The binder covers a mixed surface on a DUF6888 domain-containing protein from Cyanophyceae: a largely hydrophobic helix face, the neighbouring strands, and a loop rich in glutamate. The binder is an antibody Fv, with its heavy and light chains each numbered sequentially.

Target sequence: MRLKSVSVVKIKTGMPTTEQLQSLYRVSYQLTYTMLQPIHLICIDNRTKNLYILAGYEEELEFQIKPNGEVI

Starting design: VH: EVQLVESGGGLVQPGGSLRLSCAASGFDFDYNRMHWVRQAPGKGLEWVASISGYTGITSYADSVKGRFTISADTSKNTAYLQMNSLRAEDTAVYYCARSYNISDSGDIGTQLVLPYWGQGTLVTVSS VL: DIQMTQSPSSLSASVGDRVTITCRASQSINGLLAWYQQKPGKAPKLLIYSASNLQSGVPSRFSGSRSGTDFTLTISSLQPEDFATYYCQQNFRAPLTFGQGTKVEIK

The two are predicted to dock like this:
């Protein structure tokens, strides 16, 4: 895992919304069980309050989940 | 509508440098990964590099590592490919492309699939 | 790196023919494969993603299938506009890799 490439993402530990947690489960299930991809980092971006997910063997898969649960 | 326009191609001598630009419109650059893919005359497609508009995480093909640098200016919705120490084998049409984040049905397996391409810009490395 | 071996390199066919192109991955890519069509002087156009899902706006005569690491693109009834070069591409991991292409020509 190459976390030094994530230098522009502000990382803060905060509590996701219920909707974000539900989407996180669905995305994580797809990543790990369906696509067989590793997850490297899950955190909240303090600027946007989106939940950020970094995944993939070369850190090339990225997802954000808005506070309302929308995955982008 | 999504639009990608490459520029900066041209004729350059071996060992020279060029900078390619990819101006993007119709989508939020901050939530997308941009790619450069090249095609030598009469040959197939070769992925060159990618960059995240969100994190700036980059990835490169082995054939270009140390010589090419991909970058992005998210305020201008523009990706760049700085090409240094150019060789004859770098001669190609260079396309910029944008990958999916998520399908309409919520399928995330579409990441790194390339539905959007520019028209390409030709780079010729010749004496 | 994941190598994508495409066959045949070229084929000749008539309008109305059923055409089959195959692509083999050097390792498991778990169905994360796309097919593209490219005409001379044009950028590639996405046809199929995730092995079998038809991209919006692509005619239903195109279909994709998977058996393990073997992937197939089928054109059920070839049309004049389908004469082009076709590429597979794995999206399982970087570096992204393409097959070498299959040129479909008029017989």
């Amino acid at each position: 895992m190459r976390l030094k490439s994530v230098s522009v993402v502000k990382i803060k530990t905060g509590m996701p919304t219920t909707e974000q947690l539900q989407s996180l489960y669905r995305v994580s299930y797809q990543l790990t069980y369906t696509m067989l991809q590793p997850i490297h980092l899950i955190c909240i971006d303090n600027r946007t309050k989106n939940l950020y997910i970094l995944a993939g063997y070369e850190e090339e898969l990225e997802f954000q989940i808005k506070p309302n649960g929308e995955v982008i | 509508e999504v639009q990608l326009v490459e520029s900066g191609g041209g004729l350059v001598q071996p060992g020279g440098s060029l900078r390619l630009s990819c101006a993007a419109s119709g989508f939020d650059f901050d939530y997308n990964r941009m790619h450069w893919v090249r095609q030598a005359p009469g040959k197939g497609l070769e992925w060159v590099a990618s960059i995240s508009g969100y994190t700036g995480i980059t990835s490169y093909a082995d054939s270009v590592k140390g010589r090419f640098t991909i970058s992005a200016d998210t305020s201008k919705n523009t990706a760049y490919l700085q090409m240094n120490s150019l060789r004859a084998e770098d001669t190609a049409v260079y396309y910029c492309a944008r990958s999916y984040n998520i399908s309409d049905s919520g399928d995330i397996g579409t990441q790194l699939v390339l539905p959007y391409w520019g028209q390409g810009t030709l780079v010729t490395v010749s004496s | 790196d994941i190598q994508m071996t495409q066959s045949p390199s070229s084929l000749s066919a008539s309008v109305g023919d059923r055409v089959t192109i195959t692509c083999r991955a050097s390792q498991s890519i778990n169905g994360l494969l796309a097919w593209y069509q490219q005409k001379p002087g044009k950028a590639p156009k996405l046809l199929i993603y995730s092995a079998s899902n038809l991209q919006s706006g692509v005619p239903s005569r195109f279909s994709g299938s998977r058996s393990g690491t073997d992937f197939t693109l089928t054109i059920s009834s070839l049309q004049p506009e389908d004469f082009a070069t076709y590429y597979c591409q794995q999206n399982f991991r970087a570096p992204l890799t393409f097959g070498q292409g299959t040129k479909v020509e008029i017989k």

All structures and effects on binding described here come from computed models of the complex, not from measurement.

## Design 1

Heavy p.Tyr54Phe/p.Ile108Pro alters CDR-H2 and CDR-H3. Heavy Tyr54 lies against target Val9, Tyr52 and Gln64 and hydrogen-bonds to Asp45; heavy Ile108 contacts target Gln30, Leu31, Met35 and Phe63. The design ranks about level with the start and is not kept. Phenylalanine preserves the packing without the hydrogen bond, and proline retains target Gln30 and Phe63, suggesting that the lost contacts are dispensable.

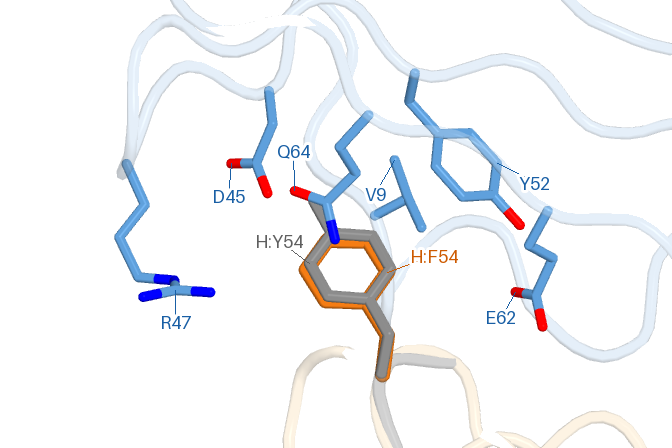
Heavy p.Tyr54Phe, with the old side chain gray, the new one orange, and target residues including Asp45, Tyr52 and Gln64 blue. The close-ups each come from a single predicted structure, whose polar contacts are dashed; the text follows the consensus of the predictions, so the two can differ.

## Design 2

Heavy p.Tyr31Arg/p.Ile108Gly replaces a CDR-H1 ring resting on target Gln64 and Ile72, along with the isoleucine between the target helix and Phe63. It ranks lower than the start. Arginine only grazes target Gln64, glycine only grazes Gln30, and contacts shift elsewhere. Lost packing is the likely cost, at either site or both.

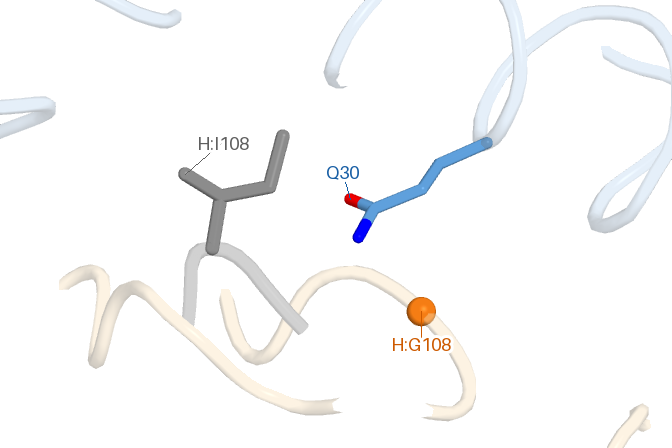
Heavy p.Ile108Gly beside target Gln30, with the old binder overlaid on the new pose.

## Design 3

Heavy p.Tyr54Trp/light p.Ala94Tyr enlarges the ring next to target Asp45 and Tyr52, and a CDR-L3 alanine that touches target Glu58 and hydrogen-bonds through its backbone to Glu60. The pair ranks lower than the start. The binder cannot be placed reliably, so crowding is only a possible explanation.

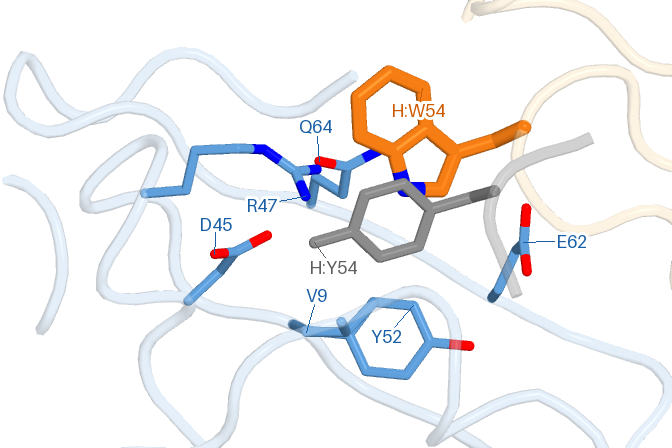
Heavy p.Tyr54Trp with target Val9, Asp45, Tyr52 and Gln64.

## Design 4

In heavy p.Leu112Ala/light p.Phe92Tyr, the original CDR-H3 leucine contacts target Glu60 and Leu61. The CDR-L3 phenylalanine lies against target Tyr57, its backbone hydrogen-bonded to Gln37. The rank is essentially unchanged, and the start is retained. Alanine makes no lasting contact, while tyrosine adds a hydrogen bond to target Tyr57. Heavy Thr55 also trades target Tyr52 and Glu62 for Val8. Gains and losses may cancel.

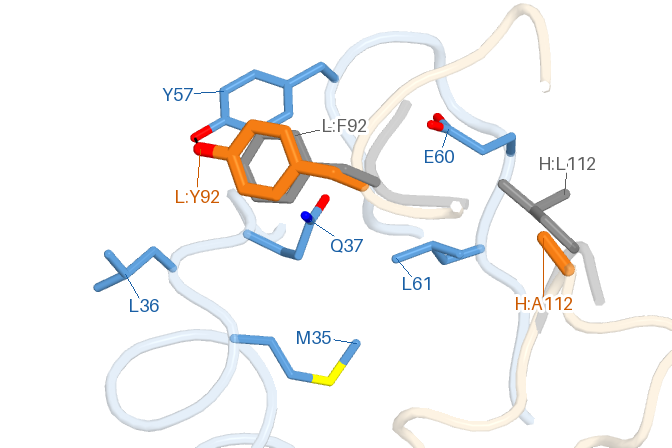
Heavy p.Leu112Ala/light p.Phe92Tyr with target Gln37, Tyr57, Glu60 and Leu61.

## Design 5

Heavy p.Leu112Met/light p.Phe92Leu changes the same residues, which meet target Glu60 and Leu61, and Gln37 and Tyr57, respectively. This combination ranks lower than the start. Methionine keeps only target Glu60, and the new leucine keeps Tyr57 without the bond to Gln37. Shape may therefore matter beyond hydrophobicity.

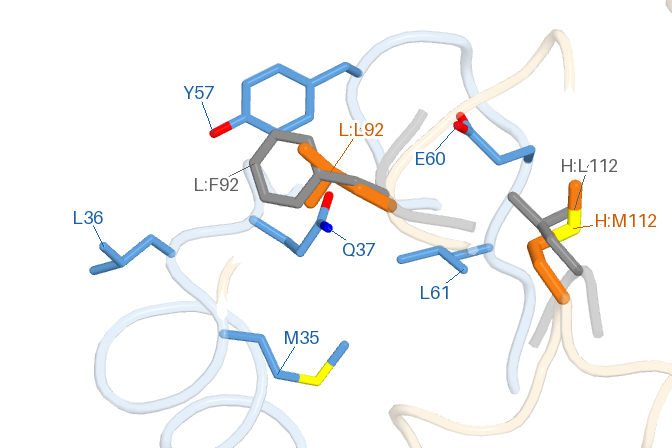
Heavy p.Leu112Met/light p.Phe92Leu with target Gln37, Tyr57, Glu60 and Leu61.

## Design 6

Heavy p.Asp107Tyr/p.Leu112Asp replaces a CDR-H3 aspartate that brushes target Gln30 and the leucine on target Glu60 and Leu61. The result ranks far lower than the start, with no dependable model of its contacts. A carboxylate facing the acidic loop is plausibly repelled, although the tyrosine may also contribute.

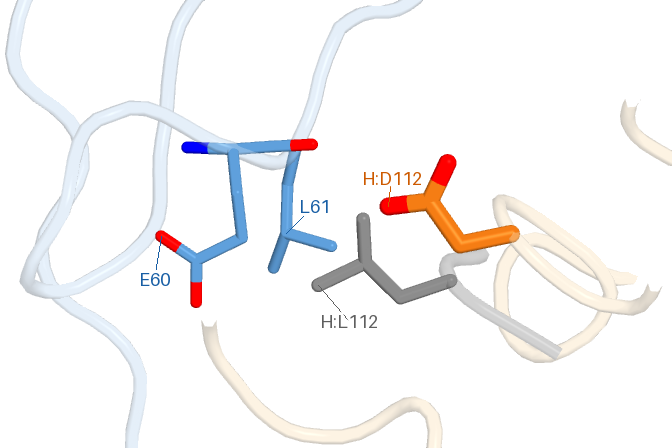
Heavy p.Leu112Asp with target Glu60 and Leu61.

## Design 7

Heavy p.Ile108Pro alone replaces the side chain touching target Gln30, Leu31, Met35 and Phe63. It ranks alongside the start and is not carried forward. Proline again holds target Gln30 and Phe63, while heavy Ile102 gains contact with that phenylalanine. A compact nonpolar ring appears sufficient here.

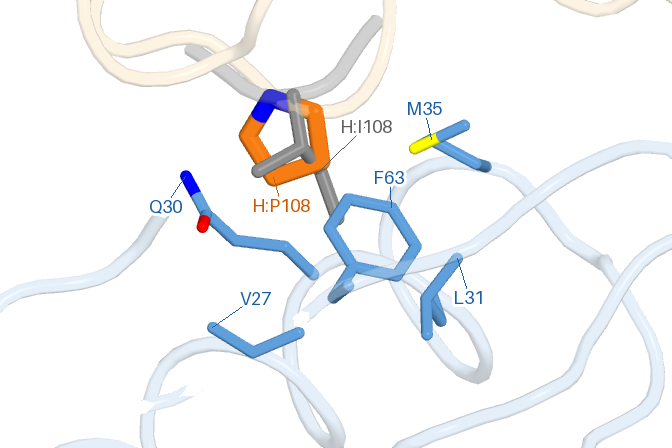
Heavy p.Ile108Pro with target Gln30, Leu31, Met35 and Phe63.

## Design 8

Heavy p.Thr58Leu/p.Asp107Ser changes a CDR-H2 threonine with no persistent target contact and the aspartate that skims target Gln30. The ranking hardly moves, so the start stands. Neither new residue engages the target steadily, consistent with both being peripheral.

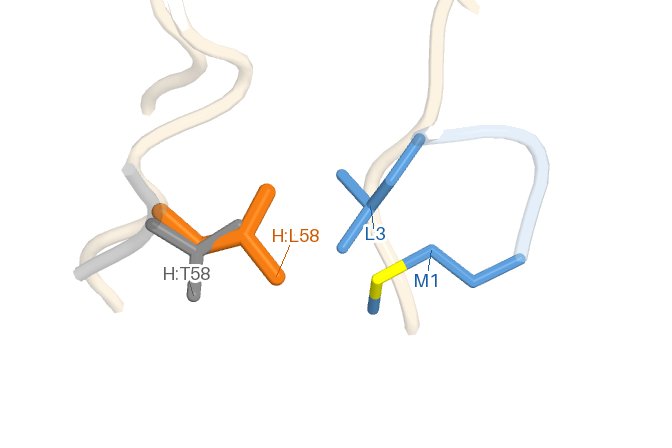
Heavy p.Thr58Leu with target Met1 and Leu3.

## Design 9

Heavy p.Tyr54Ile/p.Ile102Ser removes the ring contacting target Val9, Asp45, Tyr52 and Gln64, and a CDR-H3 isoleucine on target Val71. The design ranks about the same as the start and is set aside. Heavy Ile54 meets target Tyr52 and Glu62, while serine reaches both Val71 and Ile72. Each change may be neutral, or one may offset the other.

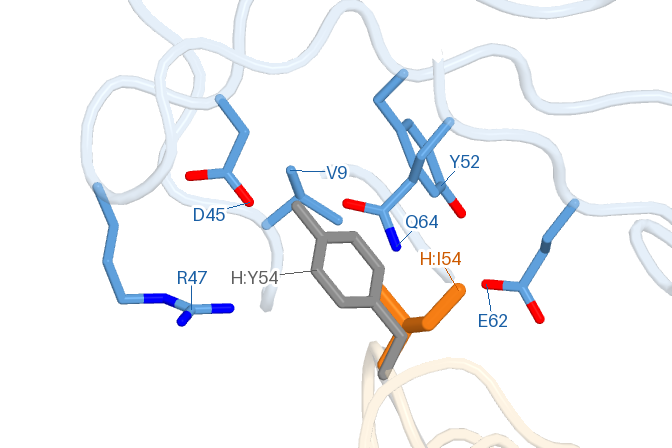
Heavy p.Tyr54Ile with target Asp45, Tyr52, Glu62 and Gln64.

## Design 10

Heavy p.Ile102Thr puts a smaller, more polar side chain in place of the isoleucine on target Val71. It ranks higher than the start and becomes the best design so far. Threonine keeps target Val71 and adds Ile72, suggesting a better fit at this strand end. Serine makes the same contacts in design 9, where its partner substitution or its lack of branching may explain the absence of a gain.

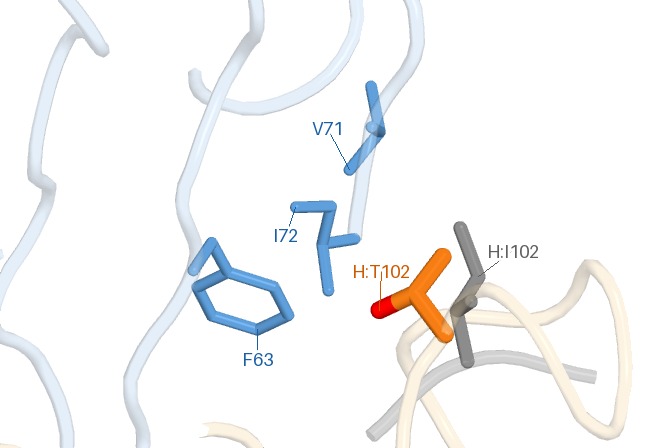
Heavy p.Ile102Thr with target Phe63, Val71 and Ile72.

## Design 11

Heavy p.Thr55Val/p.Gly56Ile alters adjacent CDR-H2 residues. The threonine touches target Tyr52 and hydrogen-bonds to Glu62; the glycine has no stable contact. The pair ranks far lower than design 10. Valine keeps the packing but cannot form the bond, and isoleucine gains no contact. Because design 4 loses that bond without falling in rank, loop strain from replacing glycine may also be involved.

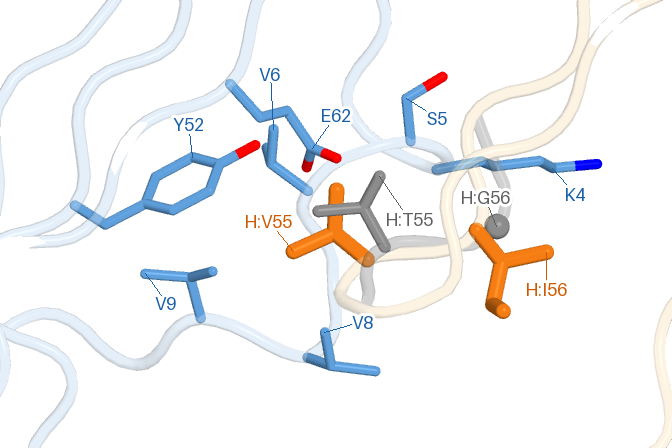
Heavy p.Thr55Val/p.Gly56Ile with target Val6, Val8, Tyr52 and Glu62.

## Design 12

Heavy p.Ser103Phe enlarges a CDR-H3 serine in marginal contact with target Val71 and Ile72. Against design 10, it ranks lower. The ring settles on target Glu70 and Ile72, but heavy Thr102 loses its contact with the latter. The added bulk seems to displace a more useful interaction.

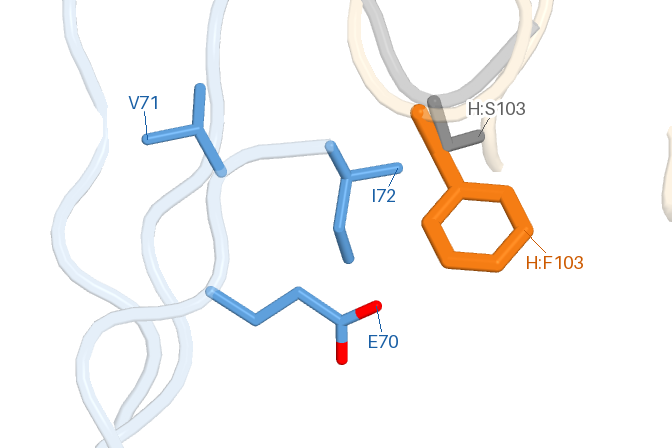
Heavy p.Ser103Phe with target Glu70, Val71 and Ile72.

## Design 13

Heavy p.Thr55Ser/p.Gly109Ser trims the threonine contacting target Tyr52 and Glu62, and replaces a CDR-H3 glycine that just reaches target Met35. The design ranks higher than design 10, and both substitutions are carried forward. Heavy Ser55 gives up target Tyr52 but keeps the hydrogen bond to Glu62, while heavy Ser109 sits against target Met35. That added packing could explain the gain, but neither substitution is tested alone.

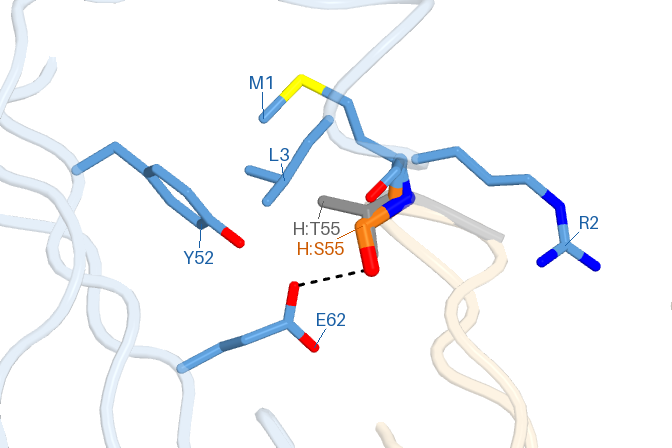
Heavy p.Thr55Ser with target Leu3, Tyr52 and Glu62.

## Design 14

Heavy p.Leu112Ile/light p.Arg93Trp changes the leucine on target Glu60 and Leu61, and a CDR-L3 arginine that lies along target Tyr57 and forms a salt bridge with Glu58. It ranks far lower than design 13. Isoleucine contacts target Met35 and Leu61, and tryptophan keeps only Tyr57. Light Ala94 loses its bond to target Glu60, and heavy Ser109 leaves target Met35. New light-chain packing nearby apparently cannot make up for the lost polar contacts with the acidic loop.

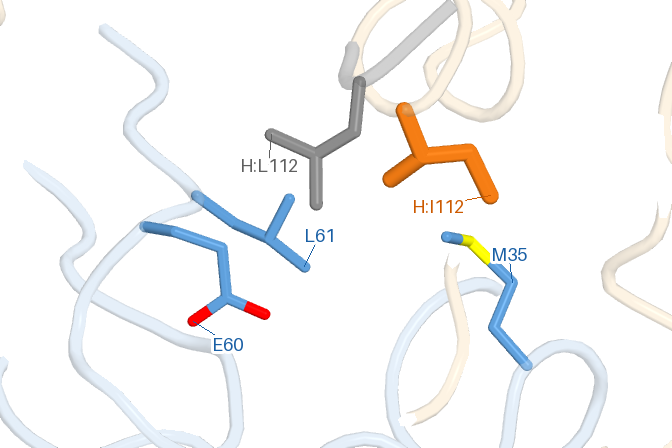
Heavy p.Leu112Ile with target Met35, Glu60 and Leu61.

## Design 15

Heavy p.Ile57Arg/light p.Asn30Val replaces a CDR-H2 isoleucine now resting on target Leu54 and Glu59, and a CDR-L1 asparagine that touches target Leu36 and hydrogen-bonds to the Thr34 backbone. Ranking higher than design 13, this becomes the best design so far. Arginine keeps target Leu54 and forms a salt bridge with Glu59. Valine retains target Leu36 without the hydrogen bond, and light Leu32 gains target Met35. Charge pairing, nonpolar packing or both may be responsible.

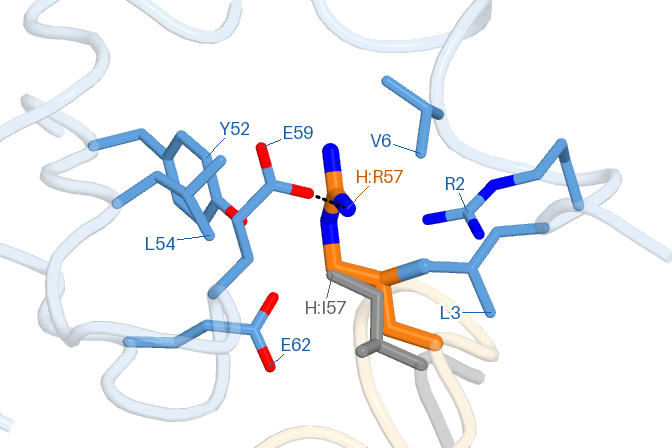
Heavy p.Ile57Arg with target Leu54, Glu59 and Glu62.

## Design 16

Heavy p.Gly56Leu/p.Leu112Pro changes the glycine, which now skims target Leu3, and the leucine on target Glu60 and Leu61. The outcome is a lower rank than design 15. The new leucine scarcely reaches target Arg2, and proline holds only Leu61. Heavy Arg33 also loses its hydrogen bond to the target Glu60 backbone. Either substitution could restrict its loop unfavourably.

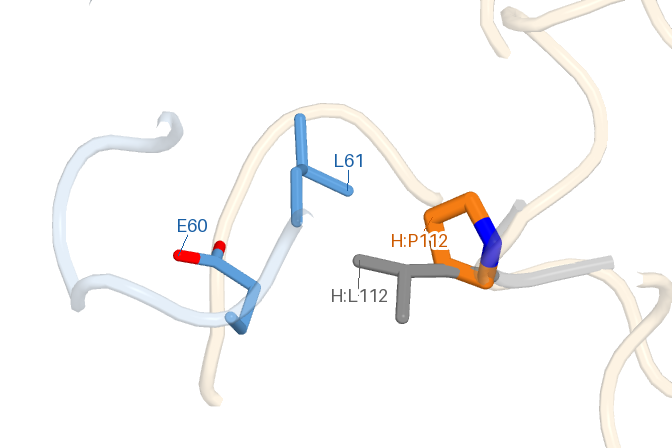
Heavy p.Leu112Pro with target Glu60 and Leu61.

## Design 17

Heavy p.Asn32Ser/p.Ile108Pro replaces a CDR-H1 asparagine with no regular target contact, and the isoleucine now touching target Val27, Gln30, Leu31, Met35 and Phe63. It ranks about even with design 15, which is retained. Serine makes no steady contact, and proline again keeps target Gln30 and Phe63. Heavy Tyr31 gains a hydrogen bond to target Asn50 while heavy Thr102 loses target Ile72, possibly a balanced exchange.

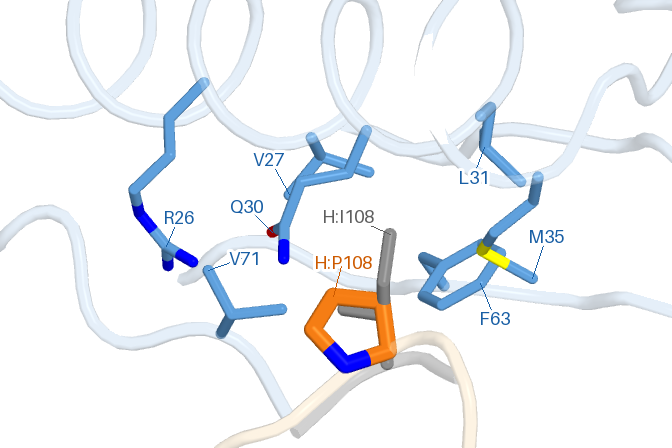
Heavy p.Ile108Pro with target Val27, Gln30, Leu31, Met35 and Phe63.

## Final design and target preferences

Design 15 is the best overall, ranking far higher than the start with a confidently predicted interface. It carries heavy p.Thr55Ser/p.Ile57Arg/p.Ile102Thr/p.Gly109Ser and light p.Asn30Val.

Final sequence: VH: EVQLVESGGGLVQPGGSLRLSCAASGFDFDYNRMHWVRQAPGKGLEWVASISGYSGRTSYADSVKGRFTISADTSKNTAYLQMNSLRAEDTAVYYCARSYNTSDSGDISTQLVLPYWGQGTLVTVSS VL: DIQMTQSPSSLSASVGDRVTITCRASQSIVGLLAWYQQKPGKAPKLLIYSASNLQSGVPSRFSGSRSGTDFTLTISSLQPEDFATYYCQQNFRAPLTFGQGTKVEIK

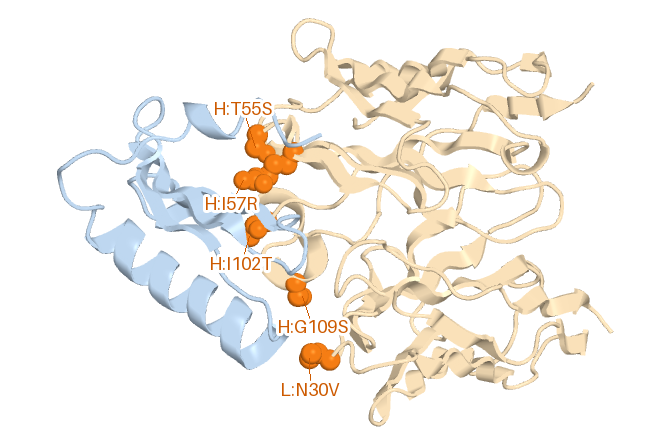
The final complex, with the target pale blue, the binder pale orange and the side chains that differ from the start as orange spheres.

The predictions favour positive charges and hydrogen-bond donors facing the target's acidic stretch. Heavy Arg33, heavy Arg57 and light Arg93 pair with target Glu62, Glu59 and Glu58, respectively. Heavy Ser52, Ser55 and Gln111 hydrogen-bond to target Glu62, and the backbone of light Ala94 to target Glu60.

Around this polar core, they favour closely fitted packing: aromatic rings at heavy 31 and light 92, threonine at heavy 102, isoleucine or proline at heavy 108, and leucine at heavy 112. Heavy Ser109 and light Val30 and Leu32 cover target Met35 and Leu36. Heavy 54 appears to accept tyrosine, phenylalanine or isoleucine.

The models disfavour a bulky ring at heavy 103. On the less certain evidence of paired substitutions, they also argue against replacing heavy Gly56, stripping the packing from heavy 31 and 108, enlarging heavy 54 and light 94 together, removing light Arg93, or placing a negative charge at heavy 112 beside the acidic loop.